# Nanobody design against a cupin protein

The target is a cupin type-2 domain-containing protein from Candidatus Bathyarchaeota archaeon.

Target sequence: MEEESMIRVLRTGRESRELLPRDATGGLKVGLTCLAPGENVGAHSTGQNEEVLVVLAGRGLLRADGGEHEISEGCVAYIGPWTEHDVVNTGDGTLAYIYVVAPVGR

Starting nanobody, numbered sequentially along its chain: QVQLQESGGGLVQAGGSLRLSCAASGSTISTLDSGWYRQAPGKEREFVAGINRRGSTSYADSVKGRFTISRDNAKNTVYLQMNSLKPEDTAVYYCAVRKGGVGLQALESGSPINYWGQGTQVTVSS

Predicted complex (target, then binder):
């Protein structure tokens, strides 16, 4: 069994994956999403969580609650609880972003 | 219109195995997110396992290591292999599909589900 460390440094890589699963933290879930041109994550809800996206490369649309928000490298997007959303790569290269998900309601 | 038909449910002793099948018509499931959900009496329907069009899978913590989702594109069918069954796994199991995408986040928390099957009962006796 590997030792859990209080400080962990990870390199994101180039493929979608979960970087820090919730059971390996105090409540955060962190992952990388990489979309090829025209791909989407798939509509899903934050549920009892809030979420932050940090765009590392590329550009796309964050679709939520009947609206669309352009996102691109350097953007930070906040998505509140119980918000259905999707992310679509509208660029011609890879759209890569980090997502950080945390439960709300202490 | 998409139709989903589950089969393979039944009564089994604890520790046993079952394989559920979900035959789809009216859509090509290799282009969708497919999943299994379950609902025990008096409880909310809960996610069990999902598979997206890239073949990536996700599982509820309560079934990891015991259940395996798979898909046969030629048969347009999704499977759930359930091993080491426990009485707590007793529920009606539903096949579900949605438009989905290729993201991991959409498999467990994806909403809305576009189509549900009618369900198949799984009962695990002690």
């Amino acid at each position: 069994m590997e030792e859990e460390s209080m400080i962990r440094v990870l390199r994101t890589g180039r493929e979608s994956r979960e970087l820090l699963p919730r059971d390996a933290t105090g409540g955060l879930k962190v992952g990388l999403t990489c979309l090829a041109p025209g791909e989407n994550v798939g509509a899903h809800s934050t549920g009892q969580n809030e979420e932050v996206l940090v765009v590392l490369a590329g550009r796309g649309l964050l679709r939520a609650d009947g609206g669309e928000h352009e996102i691109s490298e350097g953007c930070v997007a906040y998505i509140g609880p119980w918000t259905e959303h999707d992310v679509v790569n509208t660029g011609d290269g890879t759209l890569a972003y980090i997502y950080v998900v945390a439960p709300v309601g202490r | 219109q998409v139709q989903l038909q589950e089969s393979g449910g039944g009564l089994v002793q604890a520790g046993g195995s079952l394989r559920l099948s979900c035959a789809a018509s009216g859509s090509t499931i290799s282009t969708l997110d497919s999943g299994w959900y379950r609902q025990a009496p008096g409880k909310e329907r809960e996610f069990v396992a999902g598979i997206n069009r890239r073949g990536s899978t996700s599982y509820a913590d309560s079934v990891k290591g015991r259940f395996t989702i798979s898909r046969d594109n030629a048969k347009n069918t999704v499977y759930l292999q359930m091993n080491s069954l426990k009485p707590e796994d007793t529920a009606v199991y539903y096949c579900a599909v949605r438009k989905g995408g290729v993201g991991l986040q959409a498999l467990e928390s994806g909403s809305p589900i576009n189509y549900w099957g009618q369900g198949t009962q799984v009962t695990v006796s002690s």

All structures and outcomes here come from comparing computed predictions, and none is measured.

## 1. R98Y+G103F+S111G

Grafting R98Y+G103F+S111G onto the starting design is predicted to loosen its grip greatly. In the binder's CDR3 loop, Gly103 and Ser111 form backbone-to-backbone hydrogen bonds with target Val41 and Ala43, respectively, while Arg98 grazes target Ala43. The variant has no reliable pose, but a phenyl ring at 103 plausibly obstructs the close approach that backbone pairing requires.

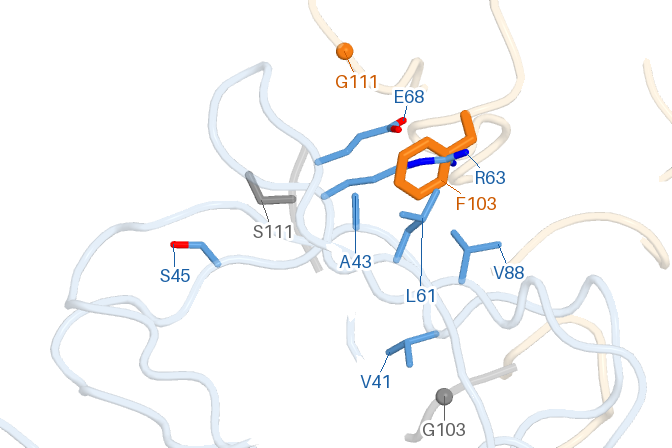
G103F and S111G are laid onto the earlier pose near target Val41, Ala43 and Ser45, with old side chains gray, new ones orange and target residues blue. Dashes in these pictures mark polar contacts in a single prediction; the text follows the consensus of the predictions, so the two can differ.

## 2. G100Y+L104F+G110E

The G100Y+L104F+G110E variant loses much of its predicted affinity. Originally, the backbone of binder Gly100 hydrogen-bonds to target Asn40, Leu104 rests against target Arg17, and Gly110 brushes target Ala43 and His44. All three CDR3 substitutions add bulk, so crowding may be why the variant cannot be placed with confidence.

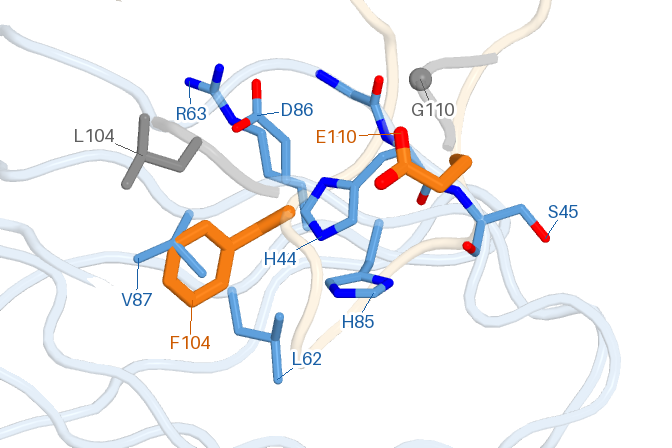
L104F and G110E are laid onto the earlier pose near target Ala43, His44 and His85.

## 3. G100V+G103S+L104R

The predicted outcome of G100V+G103S+L104R is a large loss of target engagement. The design replaces CDR3 glycines that bond to target Asn40 and Val41, and its pose becomes uncertain. Lost backbone freedom could be responsible, as could a positive charge where binder Leu104 lay against target Arg17.

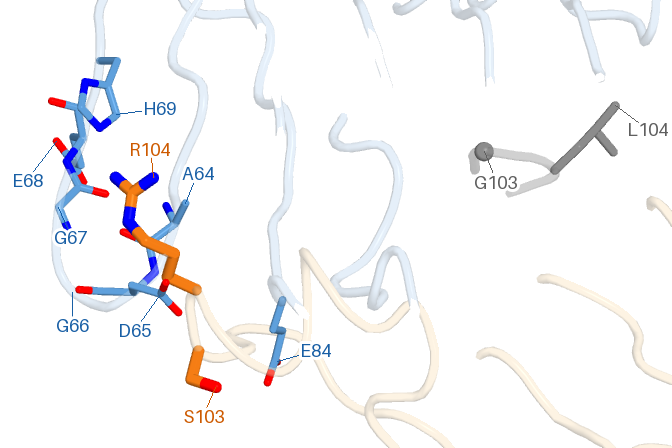
L104R and G103S are overlaid on the earlier pose beside target Asp65, Glu68 and Glu84.

## 4. G101P+Q105S+S109H

Adding G101P+Q105S+S109H to the running best sharply weakens its modelled grip. In CDR3, Gln105 lies against target His44 and Tyr99 and hydrogen-bonds to target Glu51. Binder Ser109 pairs backbones with target Ser45, and Gly101 skims target Asn40 to Gly42. No dependable pose remains: serine may be too short at 105, or proline may distort the loop.

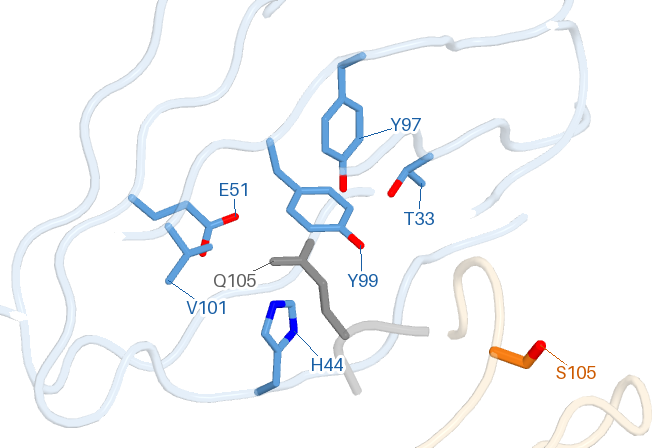
Q105S is laid onto the earlier pose among target His44, Glu51 and Tyr99.

## 5. S58N+R98I+Q105A

The S58N+R98I+Q105A variant is expected to lose a great deal of affinity. Binder Ser58, in CDR2, has no lasting contact, and Arg98 has only a glancing one. Alanine at 105 removes the amide that bonds to target Glu51, a possible reason for the unresolved pose, although this substitution is not tested alone.

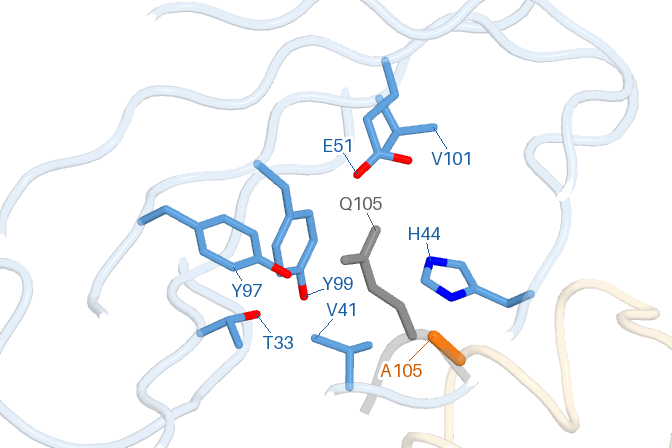
Q105A is overlaid on the earlier pose near target Val41, His44, Glu51 and Tyr99.

## 6. G101H+Q105Y+A106R

For G101H+Q105Y+A106R, the computed outcome is a steep fall in engagement. Binder Gly101 and Ala106 are small residues beside target Gly42, with the alanine packed against it. Enlarging both, along with binder Gln105, may hold CDR3 away from the surface, though there is no trustworthy pose to confirm this.

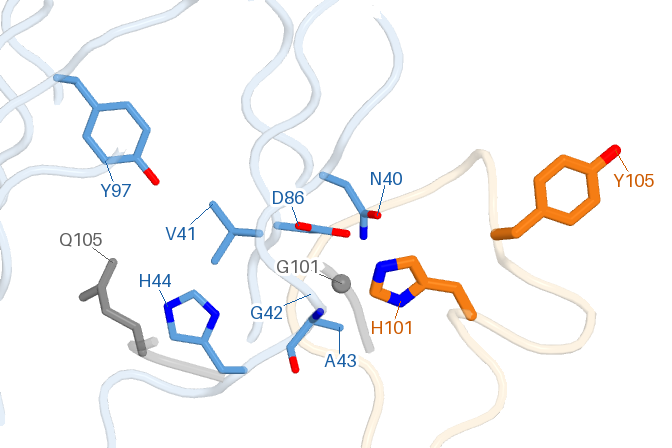
Q105Y and G101H are laid onto the earlier pose along target Asn40 to His44.

## 7. R98F+G103M+S111R

Grafting R98F+G103M+S111R onto the running best greatly loosens its predicted grip. These are the positions of design 1, and different side chains again leave the pose unsettled. The backbone pairing with target Val41 and Ala43 may be sensitive to substitution, but both designs also remove the positive charge at binder position 98.

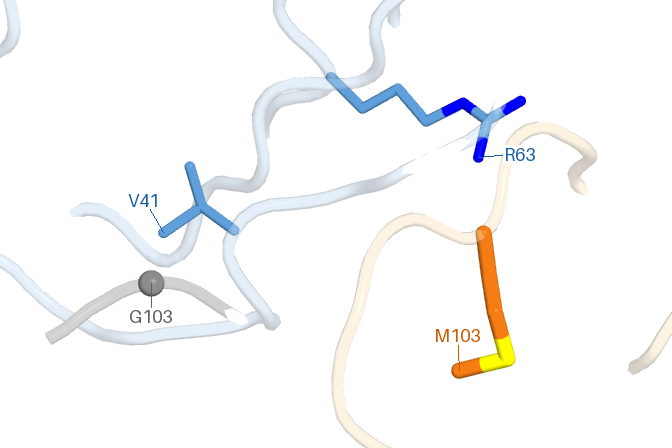
G103M is overlaid on the earlier pose with target Val41 and Arg63.

## 8. R54F+Q105W+S111N

The R54F+Q105W+S111N variant suffers a large drop in predicted affinity. Phenylalanine cannot keep the salt bridge from CDR2 Arg54 to target Glu39, and tryptophan may overfill the site of binder Gln105. Binder Ser111, the backbone partner of target Ala43, changes too, and no convincing pose emerges.

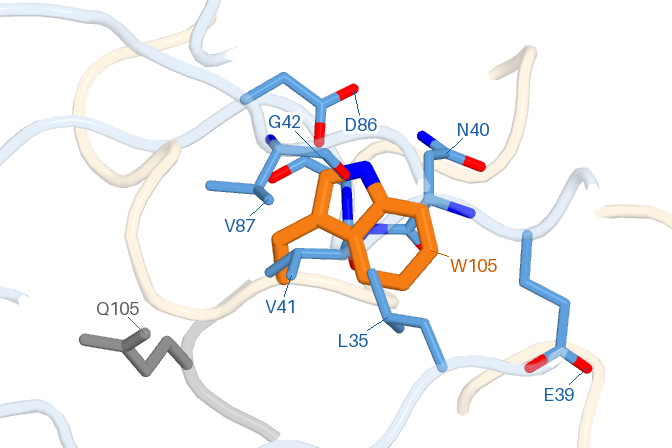
Q105W is laid onto the earlier pose near target Leu35, Glu39 and Val41.

## 9. G100P+G101L+S111T

The modelled result of G100P+G101L+S111T is much poorer engagement. All three positions line the target stretch from Asn40 to Ala43, and the variant's placement is unreliable. Proline restricts the backbone and lacks an amide hydrogen, which may matter where binder Gly100 bonds through its backbone to target Asn40.

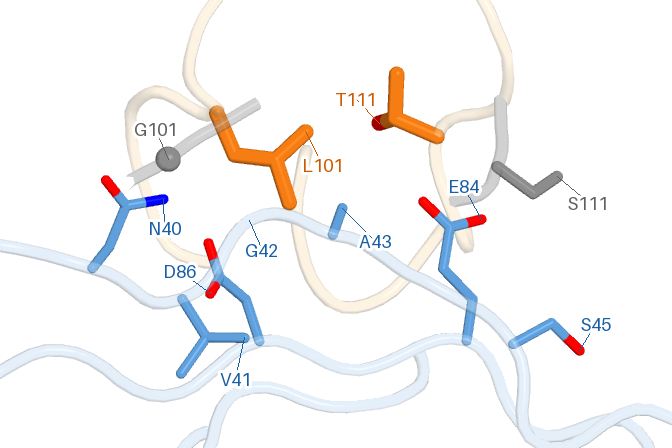
G101L and S111T are overlaid on the earlier pose near target Asn40, Gly42 and Ala43.

## 10. K99E+N114D

Introducing K99E+N114D loosens the running best's predicted grip. Neither CDR3 residue steadily touches the target beforehand, and the variant has no secure pose, so contacts do not explain the loss. The starting design is still the running best, with no substitution retained.

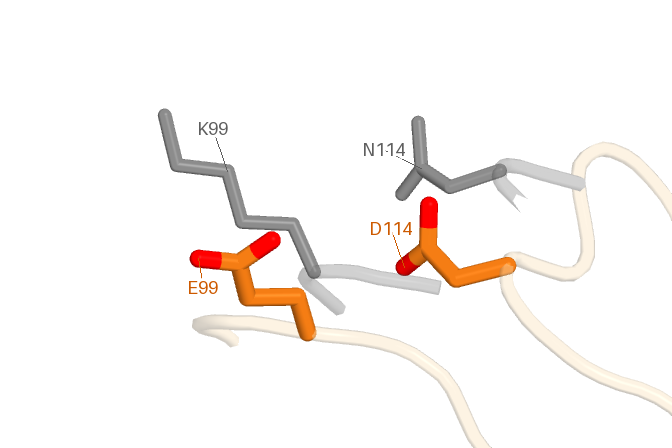
K99E and N114D are shown with no target residue close enough to draw.

## 11. G100N+N114D

The G100N+N114D variant gains predicted affinity. Binder Asn100 hydrogen-bonds to target Asn40, as the glycine backbone did, while Asp114 makes no steady contact. A small amide plausibly suits this polar partner, but the interface also shifts elsewhere. Binder Arg53 loses its bond to target Asn40, Ser56 bonds to the backbone of target Ser16, framework Asp61 meets target Asp23, and framework Lys64 forms a salt bridge with target Glu18. Both substitutions are carried forward.

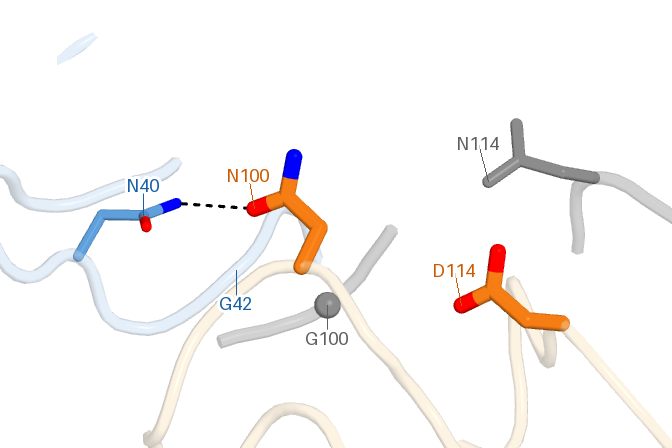
G100N and N114D are shown with target Asn40 and Gly42.

## 12. Q105V+A106T+E108Q

The predicted outcome of Q105V+A106T+E108Q is a large loss. In the running best, Ala106 nestles against target Val41 and Gly42, and Glu108 forms a salt bridge with target Lys29. Neutralizing that glutamate, or placing branched side chains at 105 and 106, could explain why no clear pose survives.

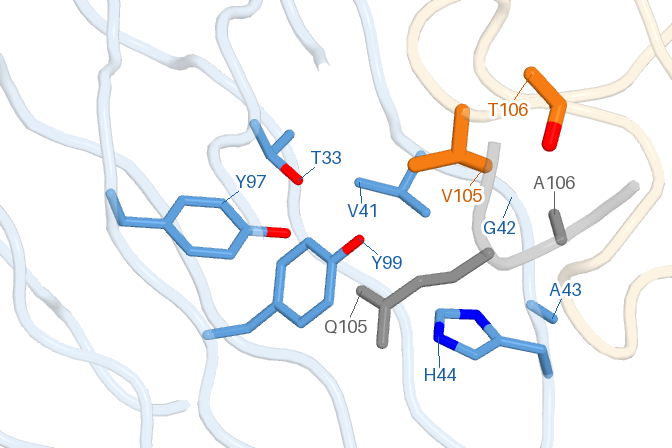
Q105V and A106T are laid onto the earlier pose near target Val41, Gly42 and Tyr99.

## 13. R98K+G101L+S109R

Grafting R98K+G101L+S109R onto the running best severely weakens its computed grip. Binder Arg98 by now contacts target Gly42 and bonds to the backbone of target Ala43. Binder Gly101 and Ser109 only graze that same loop, so larger residues may not fit there. The variant's pose is too uncertain to tell.

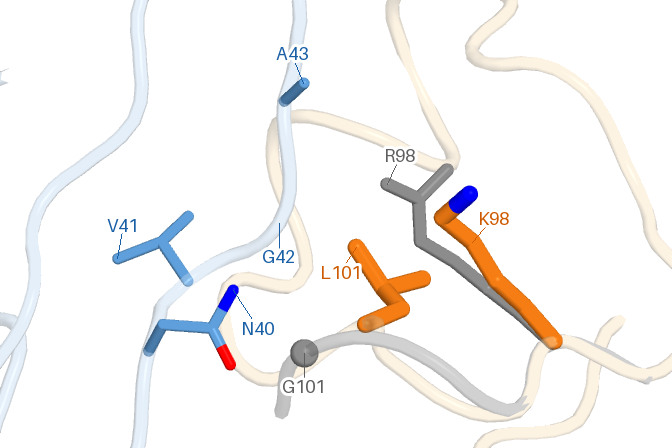
G101L and R98K are overlaid on the earlier pose along target Asn40 to Ala43.

## 14. S56N+N100F

The S56N+N100F variant loses predicted affinity. In CDR2, Asn56 touches target Ser16 without the serine's hydrogen bond. Binder Phe100 gives up the bond to target Asn40 and merely brushes Gly42, while binder Arg98 loses its bond to target Ala43. Added bulk appears to be a poor exchange for these polar contacts, and design 11 remains the running best.

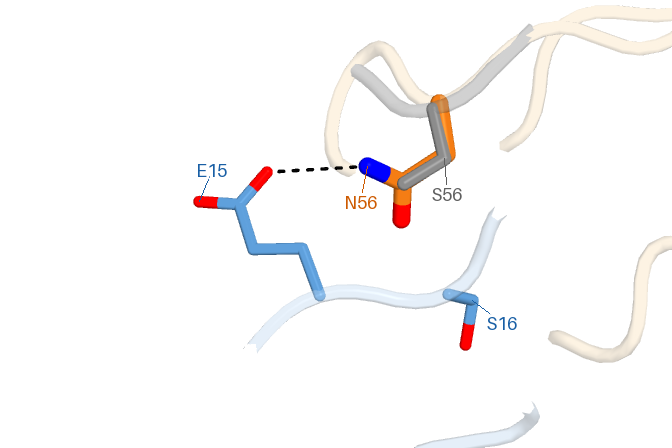
S56N is shown beside target Glu15 and Ser16.

## 15. D33S+R98K+P112N

The computed outcome of D33S+R98K+P112N is improved engagement. Where binder Pro112 hardly reaches target Ala43, Asn112 packs against it and hydrogen-bonds to target Glu84. Binder Lys98 preserves the arginine's contacts, suggesting that the other substitutions drive the loss in design 13. Ser33 in CDR1, like the aspartate before it, has no steady contact.

Elsewhere, binder Asp61 and Ser111 gain bonds to the backbones of target Asp23 and Ser45, respectively. Target His44 gains contact with binder Ser109 and loses it with Gln105, and binder Ser56 releases target Ser16. The new amide at 112 is a plausible contributor, but its effect is not isolated. All three substitutions are kept.

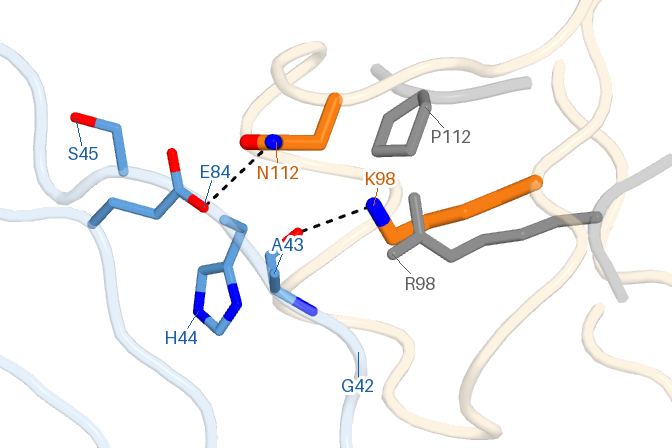
R98K and P112N are shown with target Gly42, Ala43 and Glu84.

## 16. L32I+S56G+Q105E

Adding L32I+S56G+Q105E leaves the running best's predicted grip about the same. Binder positions 32 and 56 have no steady contact before or after. Binder Glu105 stays against target Tyr99, adds contact with target Val41, and hydrogen-bonds to target Thr33 in place of Glu51. This may be a roughly even trade, and the design is not adopted.

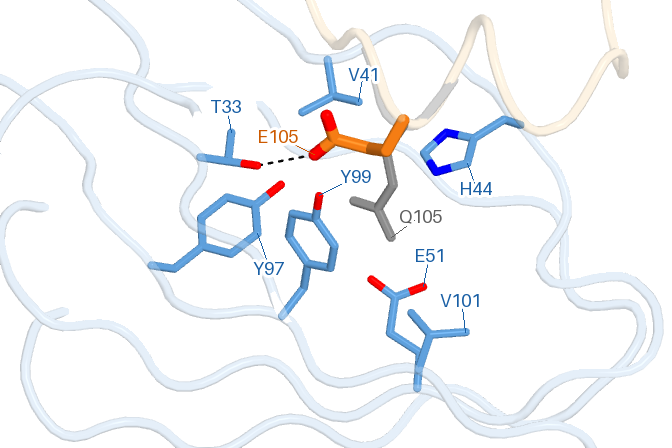
Q105E is shown among target Thr33, Val41, Glu51 and Tyr99.

## 17. R54K+G103Q+S109R

The R54K+G103Q+S109R variant loses much of its expected affinity. Binder Arg54 bonds to the backbone of target Cys34 as well as pairing with Glu39, an arrangement lysine may not reproduce. Long side chains at 103 and 109 could also crowd target Val41 and His44. No reliable pose results, and design 15 stays the running best.

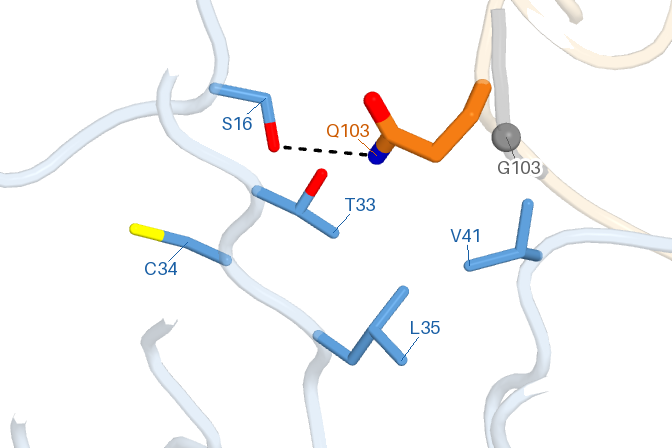
G103Q is shown near target Thr33, Cys34, Leu35 and Val41.

## 18. S56G+Q105E+S109T

The predicted outcome of S56G+Q105E+S109T is an improvement in engagement. Binder Glu105 repeats its contacts from design 16, Gly56 has no steady partner, and Thr109 rests against target His44 as serine did. Binder Ala106 loses contact with target Gly42, and binder Glu108 approaches the like charge of target Glu18.

Relative to design 16, this one adds S109T and omits L32I. Threonine's extra methyl group may improve packing, but the contacts do not clearly explain the gain. All three substitutions are retained.

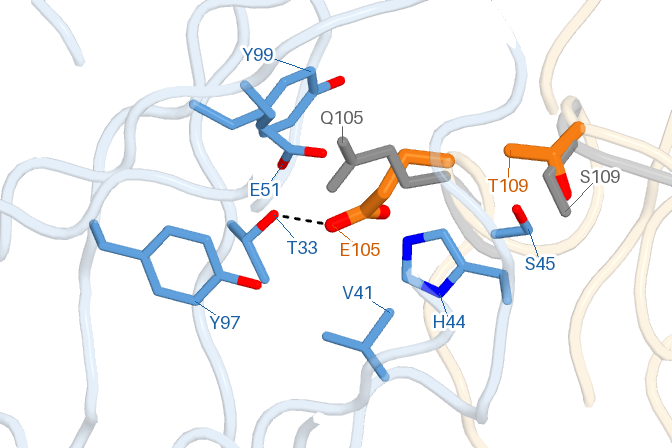
Q105E and S109T are shown with target Thr33, Val41, His44 and Tyr99.

## What the target wants from a binder

Design 18 is the best overall and is predicted to bind far better than the start. It carries D33S+S56G+R98K+G100N+Q105E+S109T+P112N+N114D, and its interface is modelled with confidence.

Final sequence: QVQLQESGGGLVQAGGSLRLSCAASGSTISTLSSGWYRQAPGKEREFVAGINRRGGTSYADSVKGRFTISRDNAKNTVYLQMNSLKPEDTAVYYCAVKKNGVGLEALETGSNIDYWGQGTQVTVSS

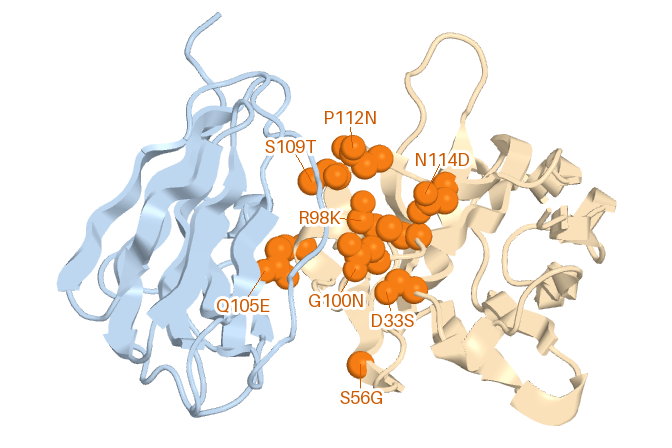
The final complex shows the target in pale blue and the binder in pale orange, with side chains that differ from the start as orange spheres.

The predictions favor a CDR3 that closely follows the target loop from Glu39 to Ser45. Binder Val102 and Gly103 supply backbone pairing around target Asn40 and Val41. Small residues at binder positions 106, 109 and 111 fit along the same loop: alanine against target Val41 and His44, threonine or serine against His44, and serine bonded to the Ser45 backbone.

Around this core, they favor polar side chains with specific partners: lysine or arginine at 98 for the backbone of target Ala43, asparagine at 100 for target Asn40, and asparagine at 112 for target Glu84. Position 105 suits glutamine or glutamate, which can hydrogen-bond while lying against target Tyr99. Binder Arg54, Lys64 and Glu108 add salt bridges to target Glu39, Glu18 and Lys29, respectively.

The predictions disfavor designs that replace binder Arg54, Gly101, Gly103 or Ser111, put hydrophobic residues at 98 or 100, shorten 105 or make it aromatic, enlarge 106, or put a large residue at 109. Because every substitution comes in a combination, these preferences are inferred from recurring patterns. Together they favor keeping CDR3 compact where it meets the target's backbone and adding modest polar groups on either side.